Biochemist: The target is a DNRLRE domain-containing protein from Flavobacterium sp., possibly just one domain of it: MRRLYSSILLATLIFAACDSNSQKEITIIPDPAKGQDAIISSLEHSKNFFNEENNHLYAAINGENTNITRVLINFKEIPRNVEIDSAYLSFKFNTTSIYGKEHYGVNQFVVSRVVSPWNKEDLTWDNRPVVSEFNKVYHDKVVLNNDPNRINVTKLVQEISDDYENSYGFELKLLNENQNALLLLASSNHPNKDLRPKLQVYYKEKK

The starting design is a 69-residue minibinder: DEAAARRRREVREEVIALIRRYYAGDPEALSRAREVADEGLAELPDPNVEHEARTLFIVSYVQVAAELQ

This is the structural model for those sequences.
């Protein structure tokens, strides 16, 4: 009778074949030449704000003079067809704003994935893009002059990575646009680079 | 520019005071606050002064409304 020892050899090969995919990181901080972010205004519905140094997000309830803004932002360097481990979107308080010294009101806001094309140079309220209702990210009220830092947009960035050709960044809007509230945020056009929005993405290649 | 920044701050303070008068029951004060914003910034060397005046008024309005909450 012959004896076979192939089981030990197979078990050894299984353990030796375990390999981990290395995590990669990209941080995207747009400058004025490459940045794709702007506000839109319901009151100034046909006006373009592509060169504004601020991304003030607000609702001002005042009858016929009611004004609602939203922020559109795109990051074109997001890796395509990868596994997103985590992703964080950050905005900074606009410390050079002459309009106010802190955020105001119940300014909870929502981040949504944009699913129709836009560009900052012709963006208005009237031609604003379509947003997805899936995986919306909610952020609590921001108090004082605090920064809405490290908003966890992991699921949104996974959707962008999986469907890059039909994804066009993010929209920020107040959760409740029917009350007075304000976020004083800097844009990618801000002269102080440390105040500009950024996206941090941690990812792995798909196996 | 320091002179422009000082002028913007002065205008903002007057606008806020008028908006407070509006919430205190003076219905004319809100339209007056808008006029002060527009007139106060009109001579500044800024190609987008109309937008800045509107922004100054709106941010001041939201600030006072939030203080009263």
């Amino acid at each position: 009778m012959r004896r076979l020892y192939s089981s030990i050899l197979l078990a050894t090969l299984i353990f030796a074949a375990c390999d981990s995919n290395s995590q990669k990181e990209i941080t995207i901080i747009p400058d004025p030449a490459k940045g794709q972010d702007a506000i839109i205004s319901s009151l100034e519905h046909s006006k373009n704000f592509f060169n504004e140094e601020n991304n003030h997000l607000y609702a001002a309830i005042n009858g016929e003079n009611t004004n609602i803004t939203r922020v559109l932002i795109n990051f074109k360097e997001i890796p395509r067809n990868v596994e997103i481990d985590s992703a964080y979107l950050s905005f900074k308080f606009n410390t050079t704003s002459i309009y106010g010294k802190e955020h105001y009101g119940v300014n909870q806001f929502v981040v949504s994935r944009v699913v129709s094309p836009w560009n900052k140079e012709d963006l208005t309220w009237d031609n604003r893009p379509v947003v997805s209702e899936f995986n919306k990210v909610y952020h609590d009220k921001v108090v004082l002059n605090n920064d809405p830092n490290r908003i966890n947009v992991t699921k949104l960035v996974q959707e962008i990575s999986d469907d890059y050709e039909n994804s066009y960044g993010f929209e920020l809007k107040l959760l409740n646009e029917n009350q007075n509230a304000l976020l004083l945020l800097a844009s990618s056009n801000h002269p102080n680079k440390d105040l500009r929005p950024k996206l941090q993405v941690y990812y792995k290649e798909k196996k | 520019d320091e002179a422009a920044a000082r002028r913007r701050r002065e205008v903002r303070e007057e606008v806020i005071a008028l908006i407070r008068r509006y919430y205190a029951g003076d219905p004319e004060a809100l339209s007056r606050a808008r006029e002060v914003a527009d007139e106060g910034l009109a001579e500044l060397p800024d190609p987008n002064v109309e937008h800045e005046a509107r922004t100054l008024f709106i941010v001041s309005y939201v600030q006072v409304a939030a203080e009263l909450q």

How does it sit?

Structural biologist: Every structure and binding outcome here is computed, not measured. The binder's third helix lies across target strands and loops, with I58, Y61 and V62 against target Y58, I61 and L182, respectively. Binder R12, T55, L56 and V59 gather around target Y99. This is our template, the design each step is compared with until a better one replaces it.

Biochemist: Does I58V with Y61V make it a weaker binder?

Structural biologist: Yes, weaker in the prediction. Binder I58 rests on target Y58 and N67, while Y61 touches target N62 and hydrogen-bonds to the I61 backbone. The variant has no reliable placement. Both valines are smaller and probably leave gaps, but their effects can't be separated.

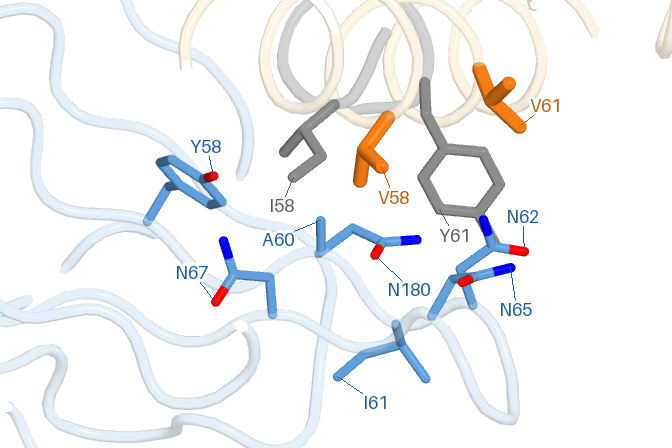
I58V and Y61V near target Y58, I61 and N67, with old side chains gray, new ones orange and target residues blue. The close-ups each come from a single predicted structure, whose polar contacts are dashed; the description keeps to bonds found in a majority of the models.

Biochemist: Does it attach better after I58W and V59E?

Structural biologist: No, it is predicted to attach far less well, and its position becomes uncertain. Tryptophan may crowd target Y58, while glutamate puts a charge where valine meets target Y99 and L182.

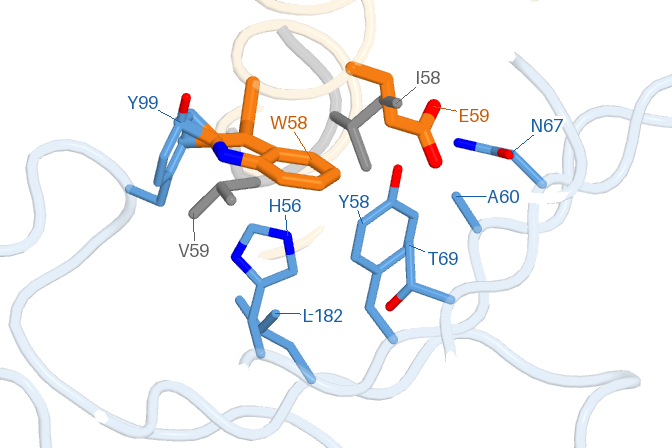
I58W and V59E with target Y58, Y99 and L182.

Biochemist: Does Q69F weaken the interaction?

Structural biologist: Yes, the modelled interaction weakens. The binder's terminal glutamine only grazes target G105 and N180, and with phenylalanine no dependable pose emerges. Such slight contacts don't explain the loss.

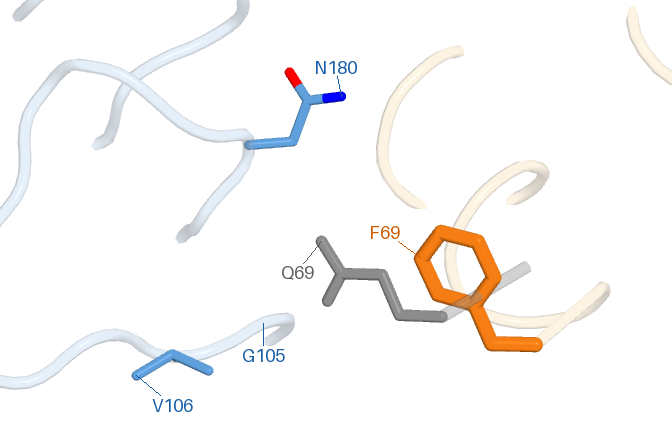
Q69F with target G105, V106 and N180.

Biochemist: Does Y61H make it a weaker binder?

Structural biologist: No, a much stronger one by prediction, and it becomes the template. Histidine gives up tyrosine's contacts with target I61 and N62, settling against target A60 and hydrogen-bonding to N67. The binder shifts: its Y23 reaches target N62 and its L30 reaches target L43, though its H51 loses a hydrogen bond to target E44. The smaller polar ring may let the helices seat better.

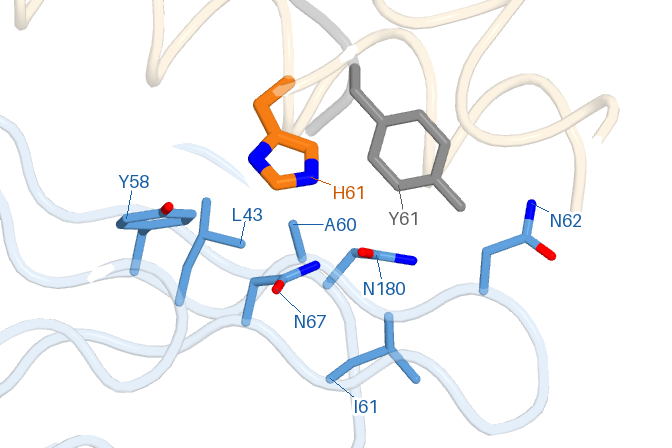
Y61H with target A60, I61, N62 and N67.

Biochemist: Does it attach better after R12Q and L68M?

Structural biologist: Yes, it is expected to attach better, and both mutations join the template. Glutamine lies against target Y99 as arginine does, and methionine, like leucine, just brushes target N62. Binder H61 even loses its bond to target N67, so the contacts leave the gain unexplained.

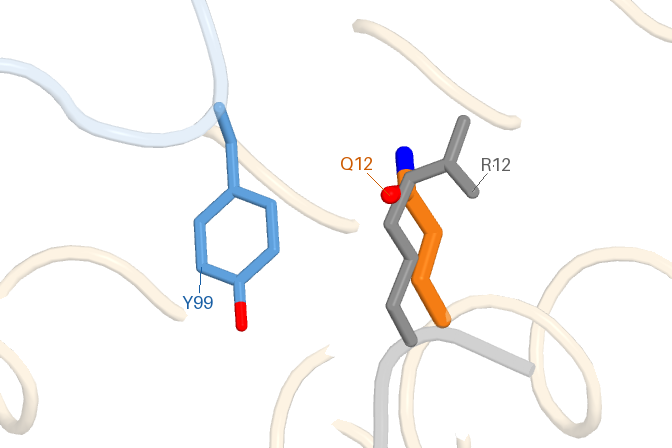
R12Q beside target Y99.

Biochemist: Does T55V weaken the interaction?

Structural biologist: Yes, the computed interaction is far weaker. Binder T55 touches target H56 and Y99 and hydrogen-bonds to H56. Valine still touches both, but the bond is gone and the binder sits differently. Since valine essentially swaps a hydroxyl for a methyl, that hydroxyl probably helps fix the helix in place.

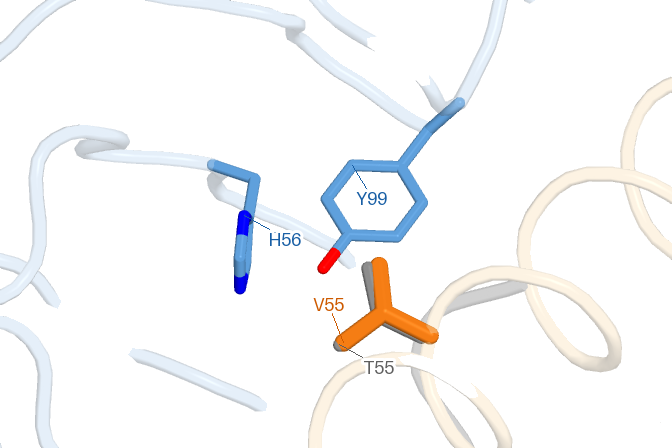
T55V with target H56 and Y99, the old binder overlaid on the new pose.

Biochemist: Do N48R and Q63R make it a weaker binder?

Structural biologist: No, a stronger one in the model, so the template takes both. Neither old residue has a lasting target contact by now. R48 forms a salt bridge with target E53 and leans on P191, while R63 finds no steady partner. The long, positive side chain reaching an acidic loop is the likelier cause, though neither mutation is tested alone.

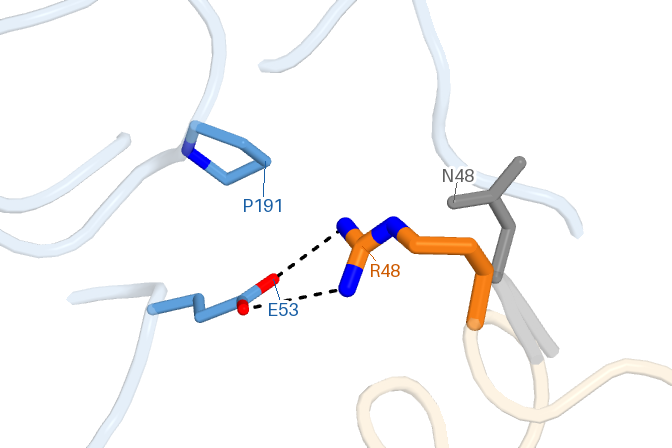
N48R with target E53 and P191.

Biochemist: Does it attach better after V62I and A66V?

Structural biologist: No, it is predicted to attach less well. Binder V62 sits on target Y58 and Y104; isoleucine keeps Y58 but trades Y104 for A60, N180, A181 and L182. Valine at 66 stays on target N180 but swaps Y104 for G105. The binder shifts, and its Y23 leaves target N62. Touching more residues need not mean fitting better.

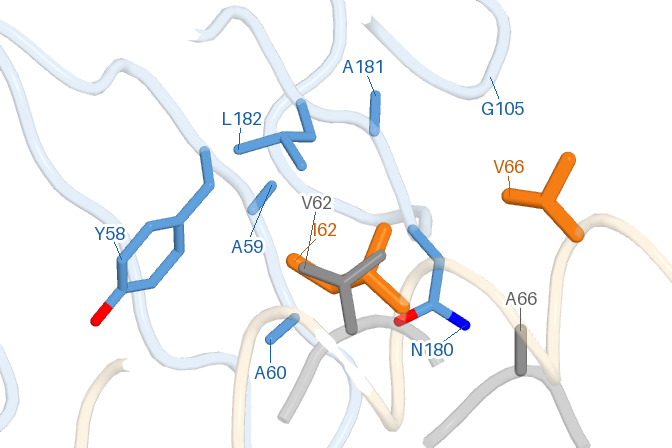
V62I and A66V with target Y58, G105, N180 and L182.

Biochemist: Does V62I alone weaken the interaction?

Structural biologist: Yes, the modelled interaction weakens greatly, with no trustworthy pose. The space by target Y58 and Y104 seems to suit valine too closely to accept another carbon. A66V may have softened that penalty in the previous step.

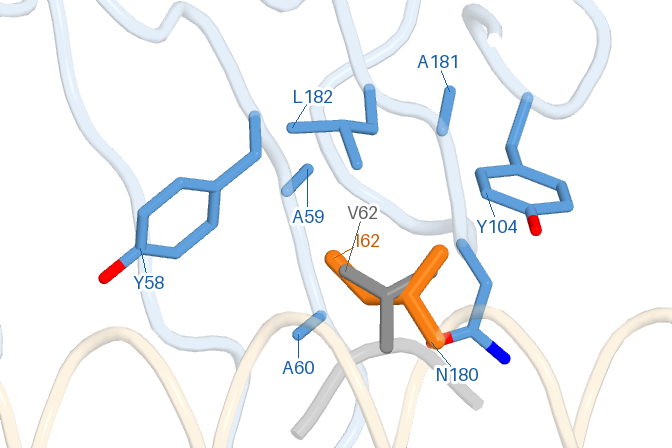
V62I with target Y58, Y104 and L182.

Biochemist: Do E52Q and I58T make it a weaker binder?

Structural biologist: Yes, far weaker by prediction. Binder E52 hydrogen-bonds to target S97 and the backbone of I98 and Y99, whereas glutamine merely touches I98. A carboxylate is well suited to accepting bonds from such a loop. Binder I58 covers target H56, Y58 and L182, but the smaller, polar threonine keeps only Y58. The pose shifts, and either loss could be responsible.

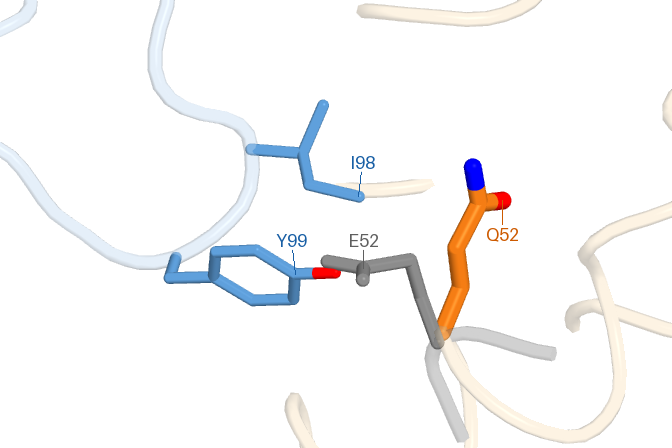
E52Q with target I98 and Y99, the old binder overlaid on the new pose.

Biochemist: Does it attach better after H61A?

Structural biologist: No, it is expected to attach far less well. In this template, binder H61 hydrogen-bonds to target Y58 and nestles against Y58 and A60. Alanine has neither ring nor polar group, and the placement becomes unreliable. So histidine's advantage over tyrosine is probably more than being smaller.

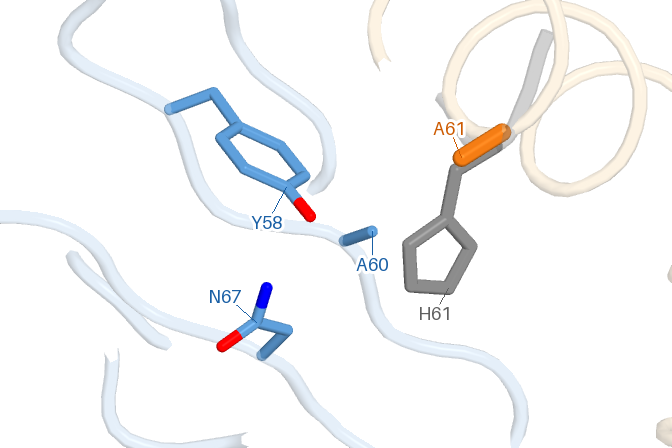
H61A with target Y58, A60 and N67, the variant overlaid on the earlier pose.

Biochemist: Do I58T and V62I weaken the interaction?

Structural biologist: Yes, the computed interaction weakens sharply. Threonine loses target H56 and L182, and isoleucine moves from target Y104 toward A60 and L182. As the binder shifts, its Y23 and L30 lose their contacts. Shrinking one side chain apparently fails to offset enlarging its neighbor.

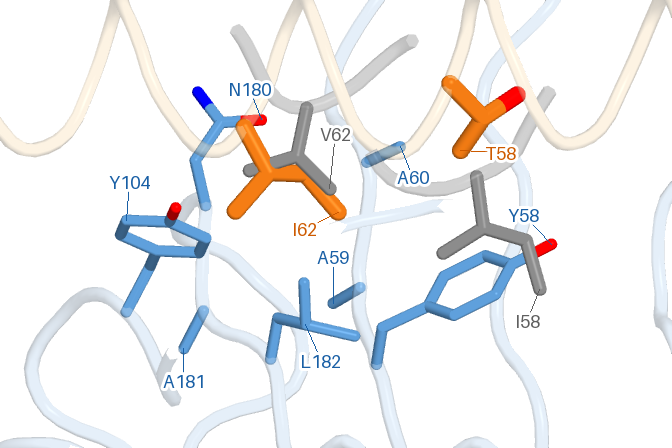
V62I and I58T with target Y58, Y104 and L182.

Biochemist: Do A53L and T55V make it a weaker binder?

Structural biologist: Yes, a much weaker one in the model. Binder position 53 has no stable target contact as either residue. Valine again lacks the bond to target H56, and the binder shifts. T55V alone could account for this, so we learn little about leucine.

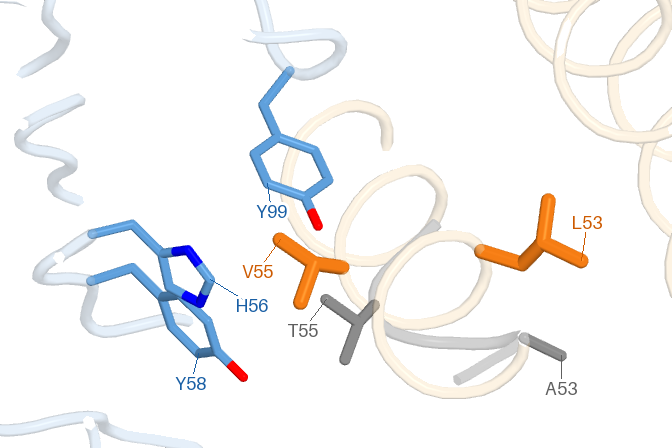
T55V and A53L with target H56, Y58 and Y99, the old binder overlaid on the new pose.

Biochemist: Does it attach better after T55V and V62I?

Structural biologist: No, it is predicted to attach much less well, without a credible pose. The pair removes the hydroxyl bonded to target H56 and adds bulk by target Y58 and Y104. Each is unfavorable alone, and neither rescues the other.

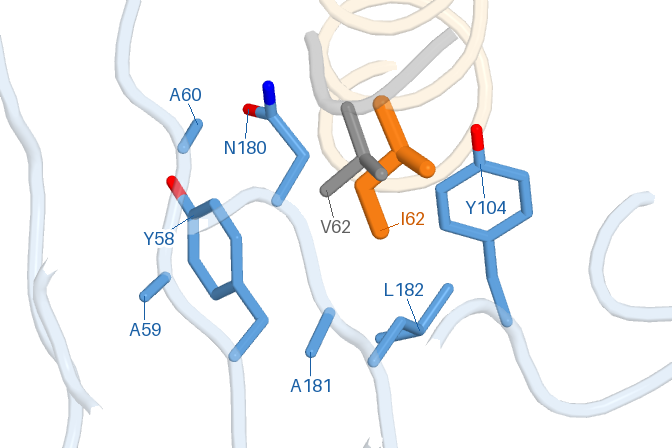
V62I with target Y58, Y104 and L182, the variant overlaid on the earlier pose.

Biochemist: Do R48I and A66P weaken the interaction?

Structural biologist: Yes, the modelled interaction is far weaker and the placement uncertain. Isoleucine cannot form the salt bridge to target E53. Proline, lacking a backbone NH, may distort the helix where alanine meets target Y104 and N180. Either could matter.

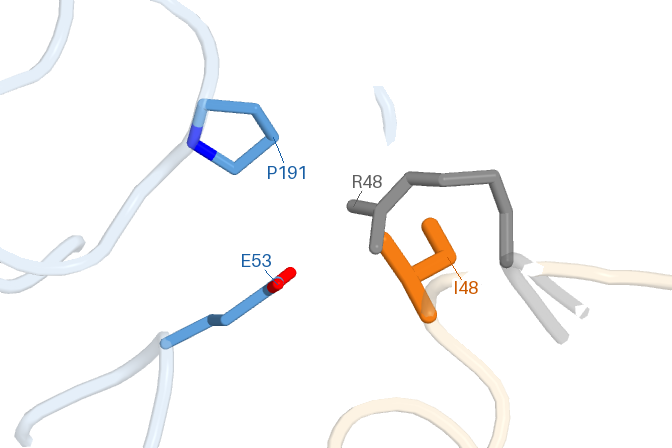
R48I with target E53 and P191, the variant overlaid on the earlier pose.

Biochemist: Do E52Q and T55V make it a weaker binder?

Structural biologist: Yes, far weaker by prediction. Glutamine loses the hydrogen bonds to the target's S97–Y99 loop, and valine loses the one to H56, though it adds target Y58. The binder shifts, and the extra packing seems a poor substitute for those polar anchors.

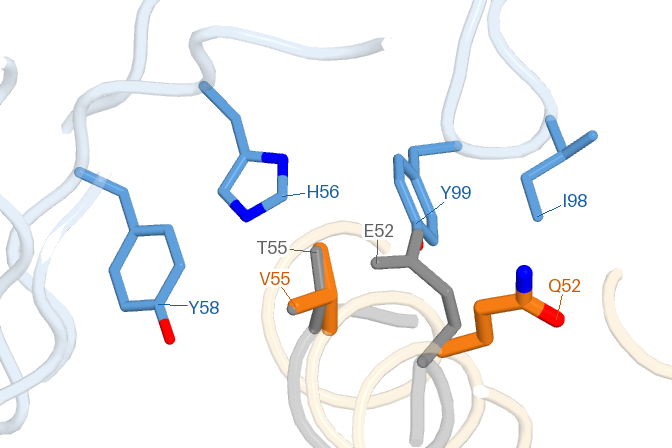
E52Q and T55V with target H56, Y58, I98 and Y99, the old binder overlaid on the new pose.

Biochemist: Does it attach better after T55V and I58T?

Structural biologist: No, it is expected to attach far less well. Valine retains only target Y99 and threonine only target Y58, so both let go of H56, and the binder shifts. Moving the hydroxyl a turn along the helix does not appear to replace it.

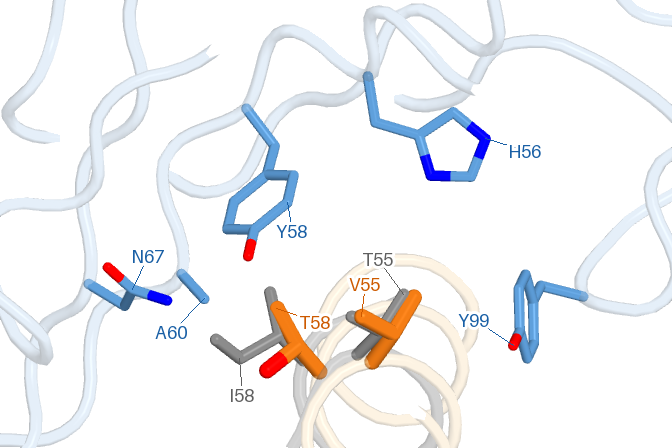
T55V and I58T with target H56, Y58 and Y99, the old binder overlaid on the new pose.

Biochemist: Which design is best overall?

Structural biologist: The template carrying Y61H, R12Q, L68M, N48R and Q63R. Its interface is confidently modelled, and it is predicted to bind far better than the start: DEAAARRRREVQEEVIALIRRYYAGDPEALSRAREVADEGLAELPDPRVEHEARTLFIVSHVRVAAEMQ

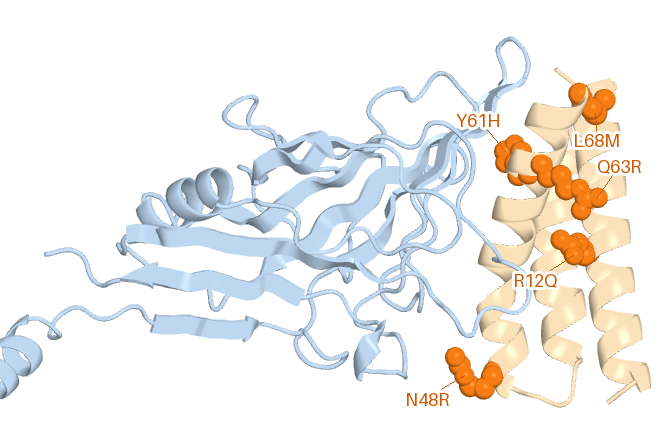
The final complex, with the target pale blue, the binder pale orange and side chains that differ from the start as orange spheres.

Biochemist: What does this target want from a binder?

Structural biologist: The predictions favor a helix with snug packing between precise polar contacts. Single mutations give the clearest support: a compact polar ring, histidine, at binder position 61 against target Y58 and A60; threonine at 55 to bond with target H56; and valine at 62 by target Y58 and Y104.

Paired mutations suggest, less firmly, glutamate at 52 for the target's S97–Y99 loop, a medium-sized hydrophobic residue like isoleucine at 58, and arginine at 48 for target E53. Binder Y23 and L30 add flanking contacts with target N62 and L43.

The predictions argue against removing the hydroxyl at 55, enlarging 62 to isoleucine, trimming 61 to alanine or, in the starting design, putting phenylalanine at 69. Glutamate at 59 and proline at 66 are also suspect, though each appears only alongside another mutation.